A binder for this site on a glycerol-3-phosphate dehydrogenase NAD-dependent N-terminal domain-containing protein from Protostomia faced a double chemical problem. The edge of a strand offered backbone groups in need of hydrogen-bond partners, while the hydrophobic side chains around it needed covering.

The target sequence was: MSSSTAPKKITIVGSGNWGSTIAIHIGEKVRELKNQYDEKIMMWCKEETLEDGSKLTEVINKQHENTKYLPNEKIPDNVIALPDLSESVKDADILIFVIPHQFVKKTCDELKNKIKPTAFALTLIKVRNRK

The starting design, a 77-residue minibinder, was: DDADFERRAAAASDFIRDYLANPSRTLRRQQRAELLADGNPDNEIAIYVVRFTPDGDWTIRPADIRPVGLDDLPDDQ

The binder laid its first strand along target residues Ala121 to Val127, with two helices and a second strand covering the neighboring surfaces. All structures and changes in binding described here were computed, and none was measured experimentally.

The first variant, with isoleucine in place of Val49, was predicted to be tolerated, without gain. Both side chains rested against the target's Leu122 from the binder's first strand, and the extra carbon found no new partner. The starting design remained the template, the best design so far on which each variant was built.

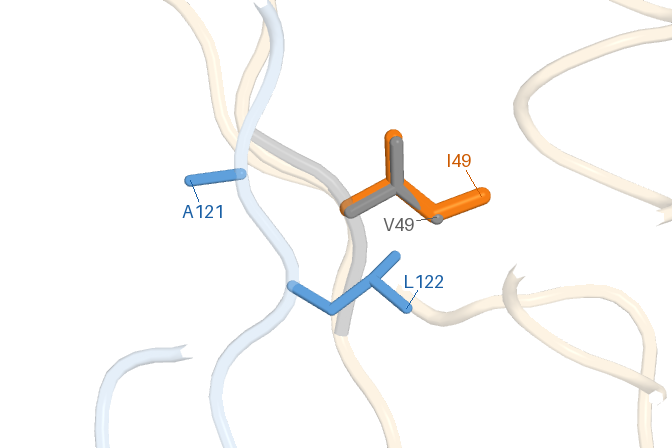
Isoleucine (orange) in place of Val49 (gray), with target residues Ala121 and Leu122 in blue. In every panel, a dashed line is a polar contact in that particular model; the text follows the consensus of the predictions, so the two can differ.

Leucine in place of Glu44 left predicted binding about the same and was not kept. Either residue made a backbone hydrogen bond with the target's Val127 and lay against its Asn129. That bond needs no particular side chain, which may explain why the charge mattered so little.

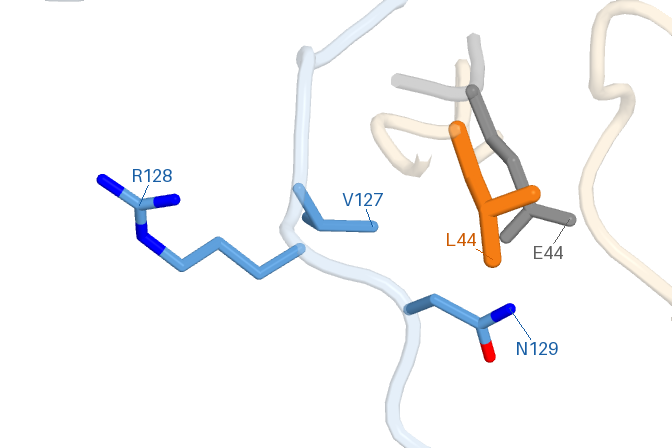
Leucine in place of Glu44, beside target residues Val127, Arg128 and Asn129.

On the second strand, tyrosine in place of Trp58 was computed to be neutral. The smaller ring still covered the target's Lys105 and Cys108, although the hydrogen bond to its Asp109 disappeared. Aromatic cover seemed to count for more than that bond, and the template retained tryptophan.

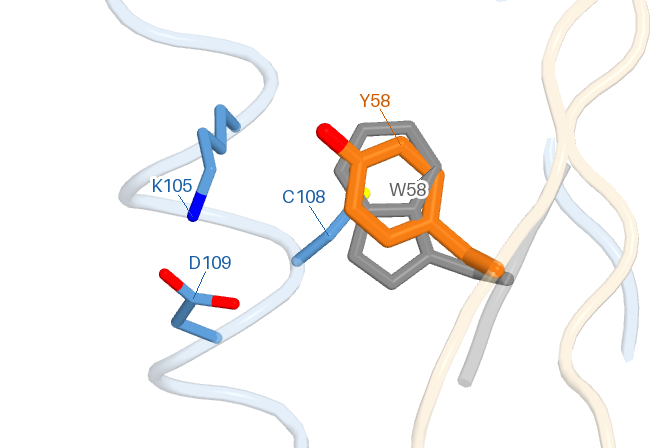
Tyrosine in place of Trp58, with target residues Lys105, Cys108 and Asp109.

Valine in place of Tyr19, in the first helix, was predicted to improve binding. Tyrosine had leaned on the target's His25 and Lys29, and valine reached Ile26 as well. The binder's Asp18 also gained a salt bridge to target Lys29, and its Ile45 met target Leu124. A compact side chain probably let the helix settle better against the target. This variant became the template.

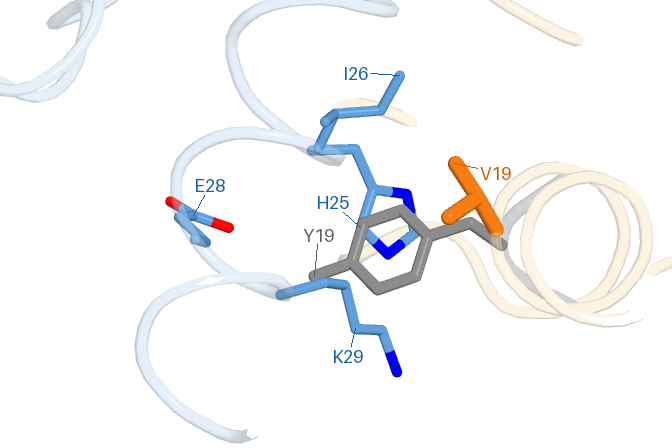
Valine in place of Tyr19, facing target residues His25, Ile26, Glu28 and Lys29.

Tryptophan in place of Phe52 was tolerated in the calculation but brought no advantage. In the first strand, phenylalanine already sat among the target's Cys108, Leu111, Ile115, Phe120 and Ala121. The indole added target Leu95, Phe97 and Lys112 and a hydrogen bond to the Cys108 backbone. The contacts did not explain why this yielded nothing, and the template stayed as it was.

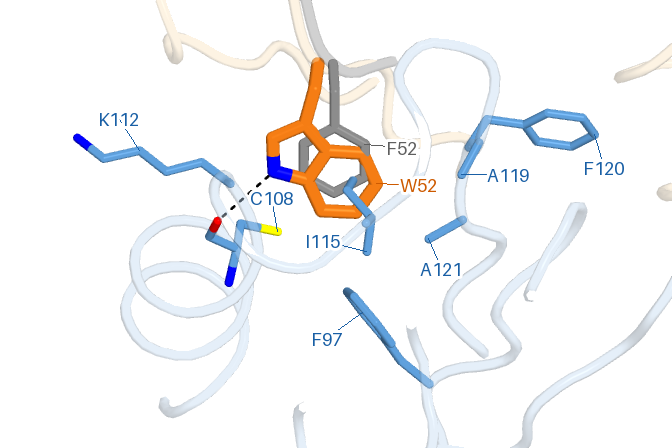
Tryptophan in place of Phe52, among target residues including Phe97, Cys108, Lys112, Ile115 and Phe120.

Aspartate in place of Glu34, together with glycine in place of Ala37, was disfavored by the calculation. Both lay in the second helix. The shorter acid preserved a backbone hydrogen bond to the target's Lys126 but no longer reached its Trp18, and glycine gave up alanine's glancing contact with Lys126. The binder's Gln31 also left Trp18. Either poorer cover of that ring or glycine's tendency to loosen a helix could have been responsible.

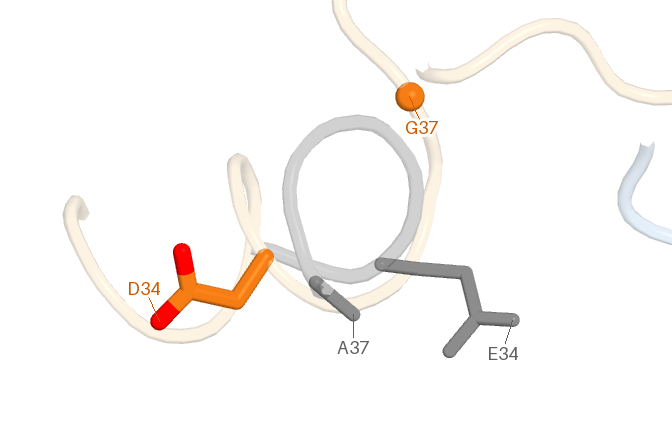
Aspartate in place of Glu34 and glycine in place of Ala37, with the old binder superimposed on the new pose.

A variant with tryptophan in place of Ala9 and serine in place of Asn22 was predicted to impair binding. Despite its size, the tryptophan on the first helix only grazed the target's Phe120 and Leu122, while the loop serine just brushed its His25. The salt bridge from binder Asp18 to target Lys29 was lost. The pair apparently disturbed existing contacts for little return, though their effects could not be separated.

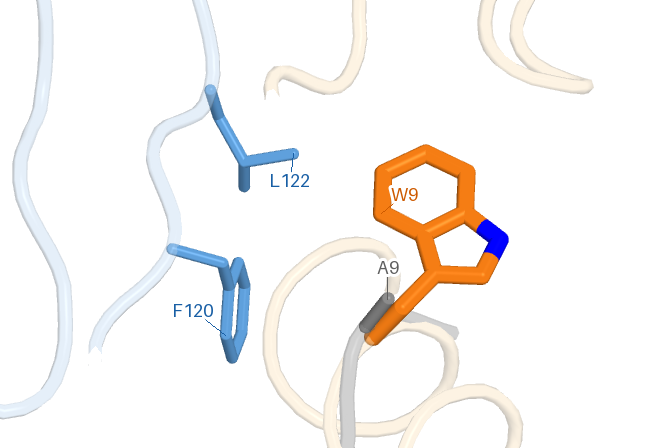
Tryptophan in place of Ala9, near target residues Phe120 and Leu122.

Phenylalanine in place of Val50 was computed to be unfavorable. This strand position kept its backbone pairing with the target's Ala121 and its contact with Cys108, and the ring added target Val104 and Thr123. However, the binder's second helix lost contacts with target Trp18, Ile24 and Leu70. Accommodating the ring may have shifted the binder at the expense of that helix.

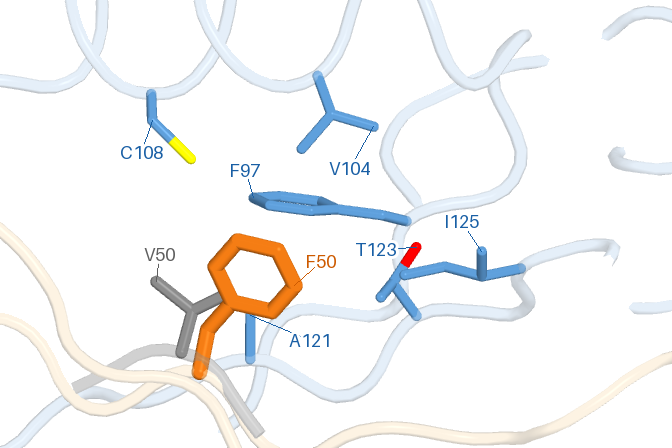
Phenylalanine in place of Val50, with target residues Phe97, Val104, Cys108, Ala121, Thr123 and Ile125.

With asparagine in place of Val19, predicted binding was essentially unchanged. Asparagine stayed against the target's His25 and Ile26 and hydrogen-bonded to the histidine, while target Lys29 lost both its contact with this position and its salt bridge to binder Asp18. Modest size thus seemed more important here than hydrophobicity. Valine stayed in the template.

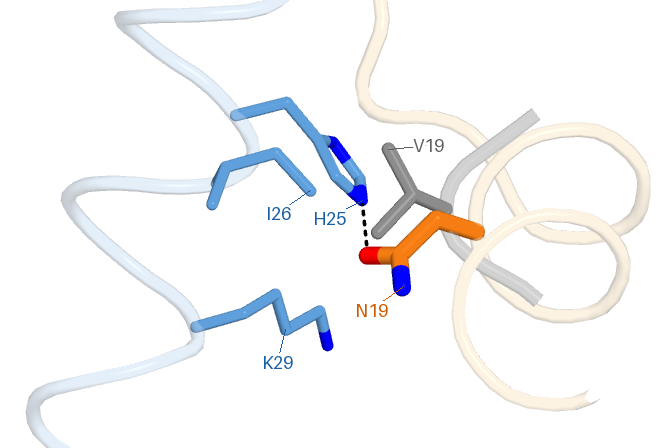
Asparagine in place of Val19, beside target residues His25, Ile26 and Lys29.

Valine in place of Arg8, combined with glutamate in place of Asn40, was predicted to be damaging. In the first helix, valine still touched the target's Phe120 but could not reproduce arginine's hydrogen bond to the backbone of target Thr118. In the loop, asparagine had rested on the target's Arg128, whereas glutamate found no lasting partner despite its complementary charge. Either loss might have accounted for the result.

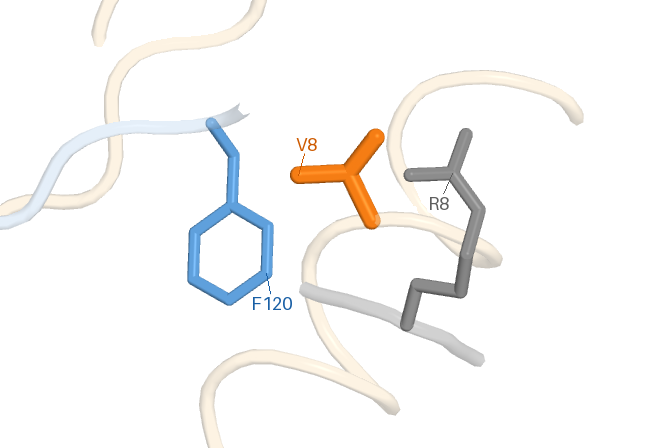
Valine in place of Arg8, near target Phe120, with the old binder superimposed on the new pose.

Threonine in place of Gln31, along with tryptophan in place of Phe52, was favored by the calculation. Where glutamine had simply lain against the target's Trp18, threonine formed a hydrogen bond to it from the second helix. The binder's Trp52 again filled the pocket around target Phe97, Leu111 and Ile115 and bonded to the Cys108 backbone, and binder Thr26 gained a hydrogen bond to target Glu73. Since Trp52 alone had been neutral on the same template, the gain appeared to require Thr31, whether by itself or in cooperation with the indole. Both replacements entered the template.

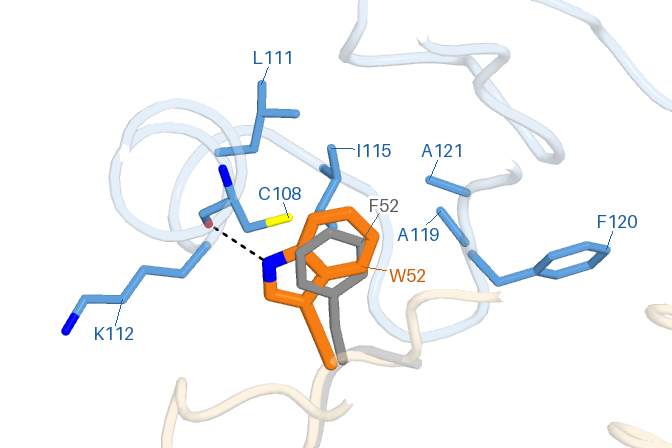
Tryptophan in place of Phe52, among target residues including Cys108, Leu111, Lys112, Ile115 and Phe120.

Tyrosine in place of Leu35 was predicted to impair binding severely. Leucine had only skimmed the target's Lys126 and tyrosine made no consistent contact, so direct interactions hardly explained so large an effect. Elsewhere, the binder's Thr26 and Gln30 lost interactions with target Thr21. Leucine may have helped seat the second helix in a way that a longer, more polar ring could not.

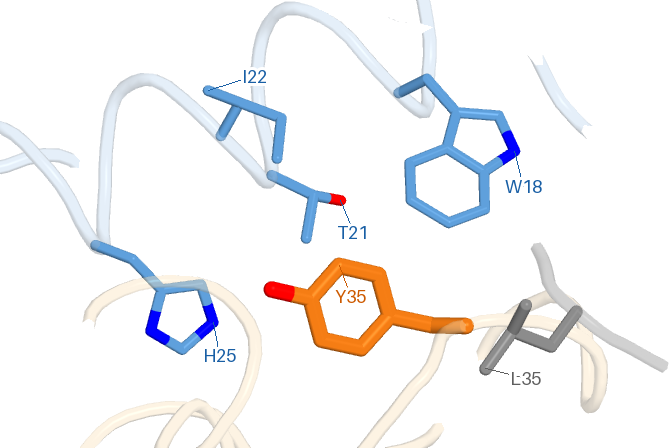
Tyrosine in place of Leu35, with target residues Trp18, Thr21, Ile22 and His25 and the old binder superimposed on the new pose.

Serine in place of Ile16 was computed to be strongly unfavorable. Isoleucine had extended from the first helix to the target's Ile96 and Leu122, and serine held neither. The binder's Phe5, Ala12 and Phe15 also lost hydrophobic contacts. A small hydroxyl side chain presumably left this nonpolar patch poorly filled and altered how the whole helix lay.

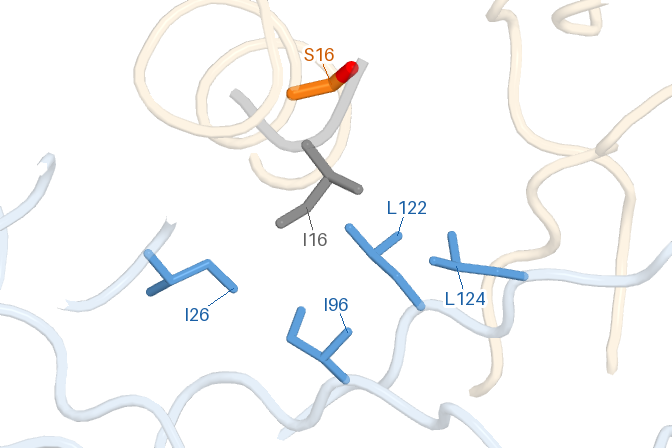
Serine in place of Ile16, with target residues Ile26, Ile96, Leu122 and Leu124.

Arginine in place of Val19 and glutamate in place of Leu27 were jointly disfavored by the calculation. Arginine lost the target's Ile26 and brought a positive charge close to its Lys29. Glutamate, on the second helix, hydrogen-bonded to target His25 but gave up leucine's contact with Ile22. Charge repulsion and the loss of hydrophobic cover were both plausible causes.

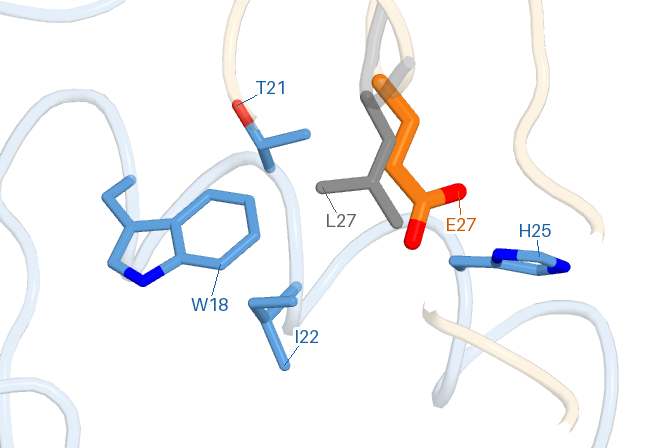
Glutamate in place of Leu27, facing target residues Trp18, Thr21, Ile22 and His25.

Phenylalanine in place of Val19 was predicted to be damaging. The ring retained the target's His25 and Ile26 and added Ile22, but its neighbors on the binder paid for it: Ile16 left target Ile96, Leu20 left target Leu124, and Asp18 lost its salt bridge. As with the original tyrosine, bulk at this position seemed to hinder the fit of the helix.

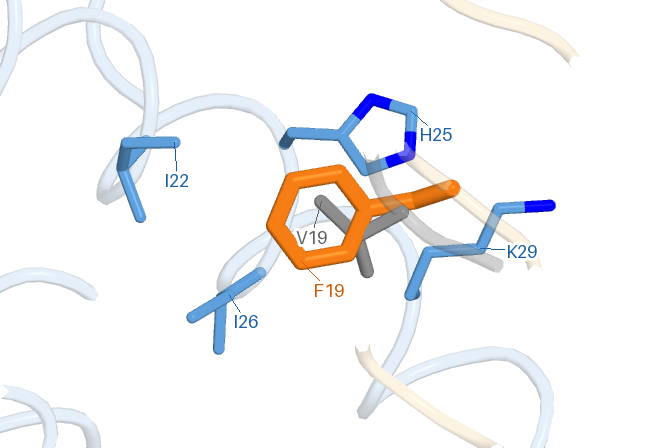
Phenylalanine in place of Val19, with target residues Ile22, His25, Ile26 and Lys29.

Serine in place of Thr26, paired with glycine in place of Ala46, was computed to make little difference. On the second helix, serine preserved the hydrogen bond to the target's Glu73 while losing threonine's packing against that residue and Thr21. On the strand, glycine maintained backbone pairing with target Ile125 but lost the contact with Val127. The surviving hydrogen bonds apparently sufficed, and neither replacement was carried forward.

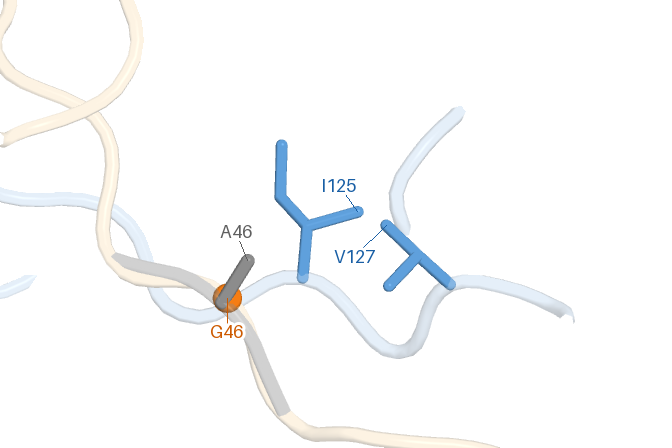
Glycine in place of Ala46, beside target residues Ile125 and Val127.

When proline in place of Ser24 accompanied glycine in place of Ala46, the variant was computed to be unfavorable. Proline sat more fully against the target's His25 than the loop serine had, and glycine still paired with target Ile125. However, the nearby binder residue Thr26 lost its hydrogen bond to target Glu73 and its packing on Thr21. Because glycine had been tolerated alongside Ser26, suspicion fell on proline constraining the loop before the second helix, although it was never tested alone.

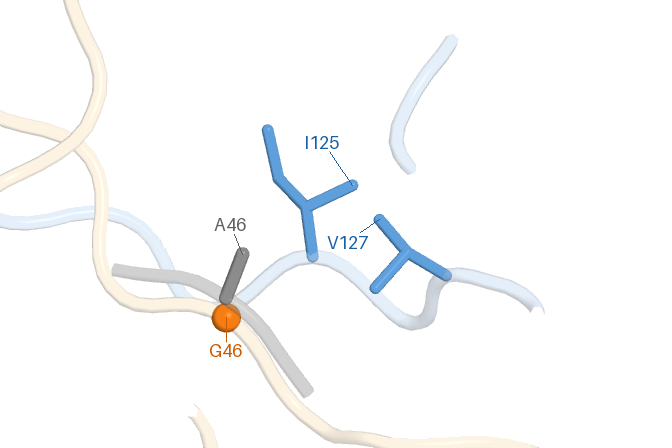
Glycine in place of Ala46 in the proline-containing variant, with target residues Ile125 and Val127.

The best design overall carried valine in place of Tyr19, threonine in place of Gln31 and tryptophan in place of Phe52. The calculation favored it by a wide margin over the starting design, and its interface was predicted with confidence.

Its sequence was: DDADFERRAAAASDFIRDVLANPSRTLRRQTRAELLADGNPDNEIAIYVVRWTPDGDWTIRPADIRPVGLDDLPDDQ

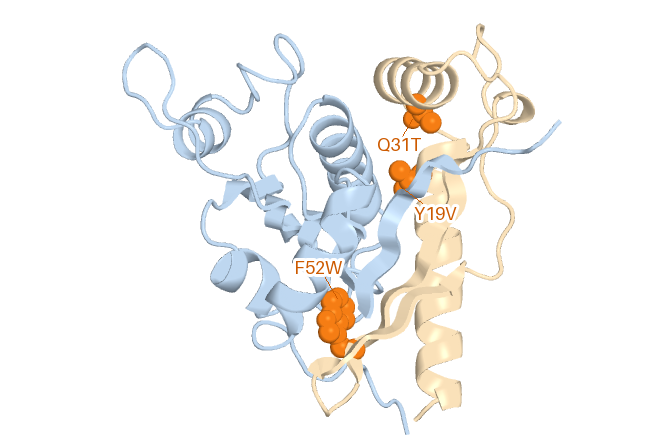
The final complex, with the target in pale blue, the binder in pale orange and the side chains that differ from the start as orange spheres.

Taken together, the predictions favored a binder whose positions 44, 46, 48 and 50 paired through the backbone with the target's Val127, Ile125, Thr123 and Ala121. Near the target's Cys108, they accepted either aromatic residue tried at binder positions 52 and 58, but preferred valine to phenylalanine at 50. On the first helix they favored hydrophobic Ile16 over target Ile96 and Leu122, and a compact residue such as valine or asparagine at 19, facing target His25 and Ile26. On the second helix the preferred arrangement had Thr31, in a design also carrying Trp52, and Glu34 against target Trp18, with leucines at 27 and 35 and a hydroxyl at 26 for target Glu73.

The predictions weighed most heavily against serine at binder position 16 and tyrosine at 35. They also disfavored aromatic rings at 19 and, on the weaker evidence of paired replacements, charges at 19 and 27, shorter side chains at 8 and 34, tryptophan at 9 and proline at 24. Extra contacts from a larger side chain brought no predicted benefit when other parts of the binder lost theirs.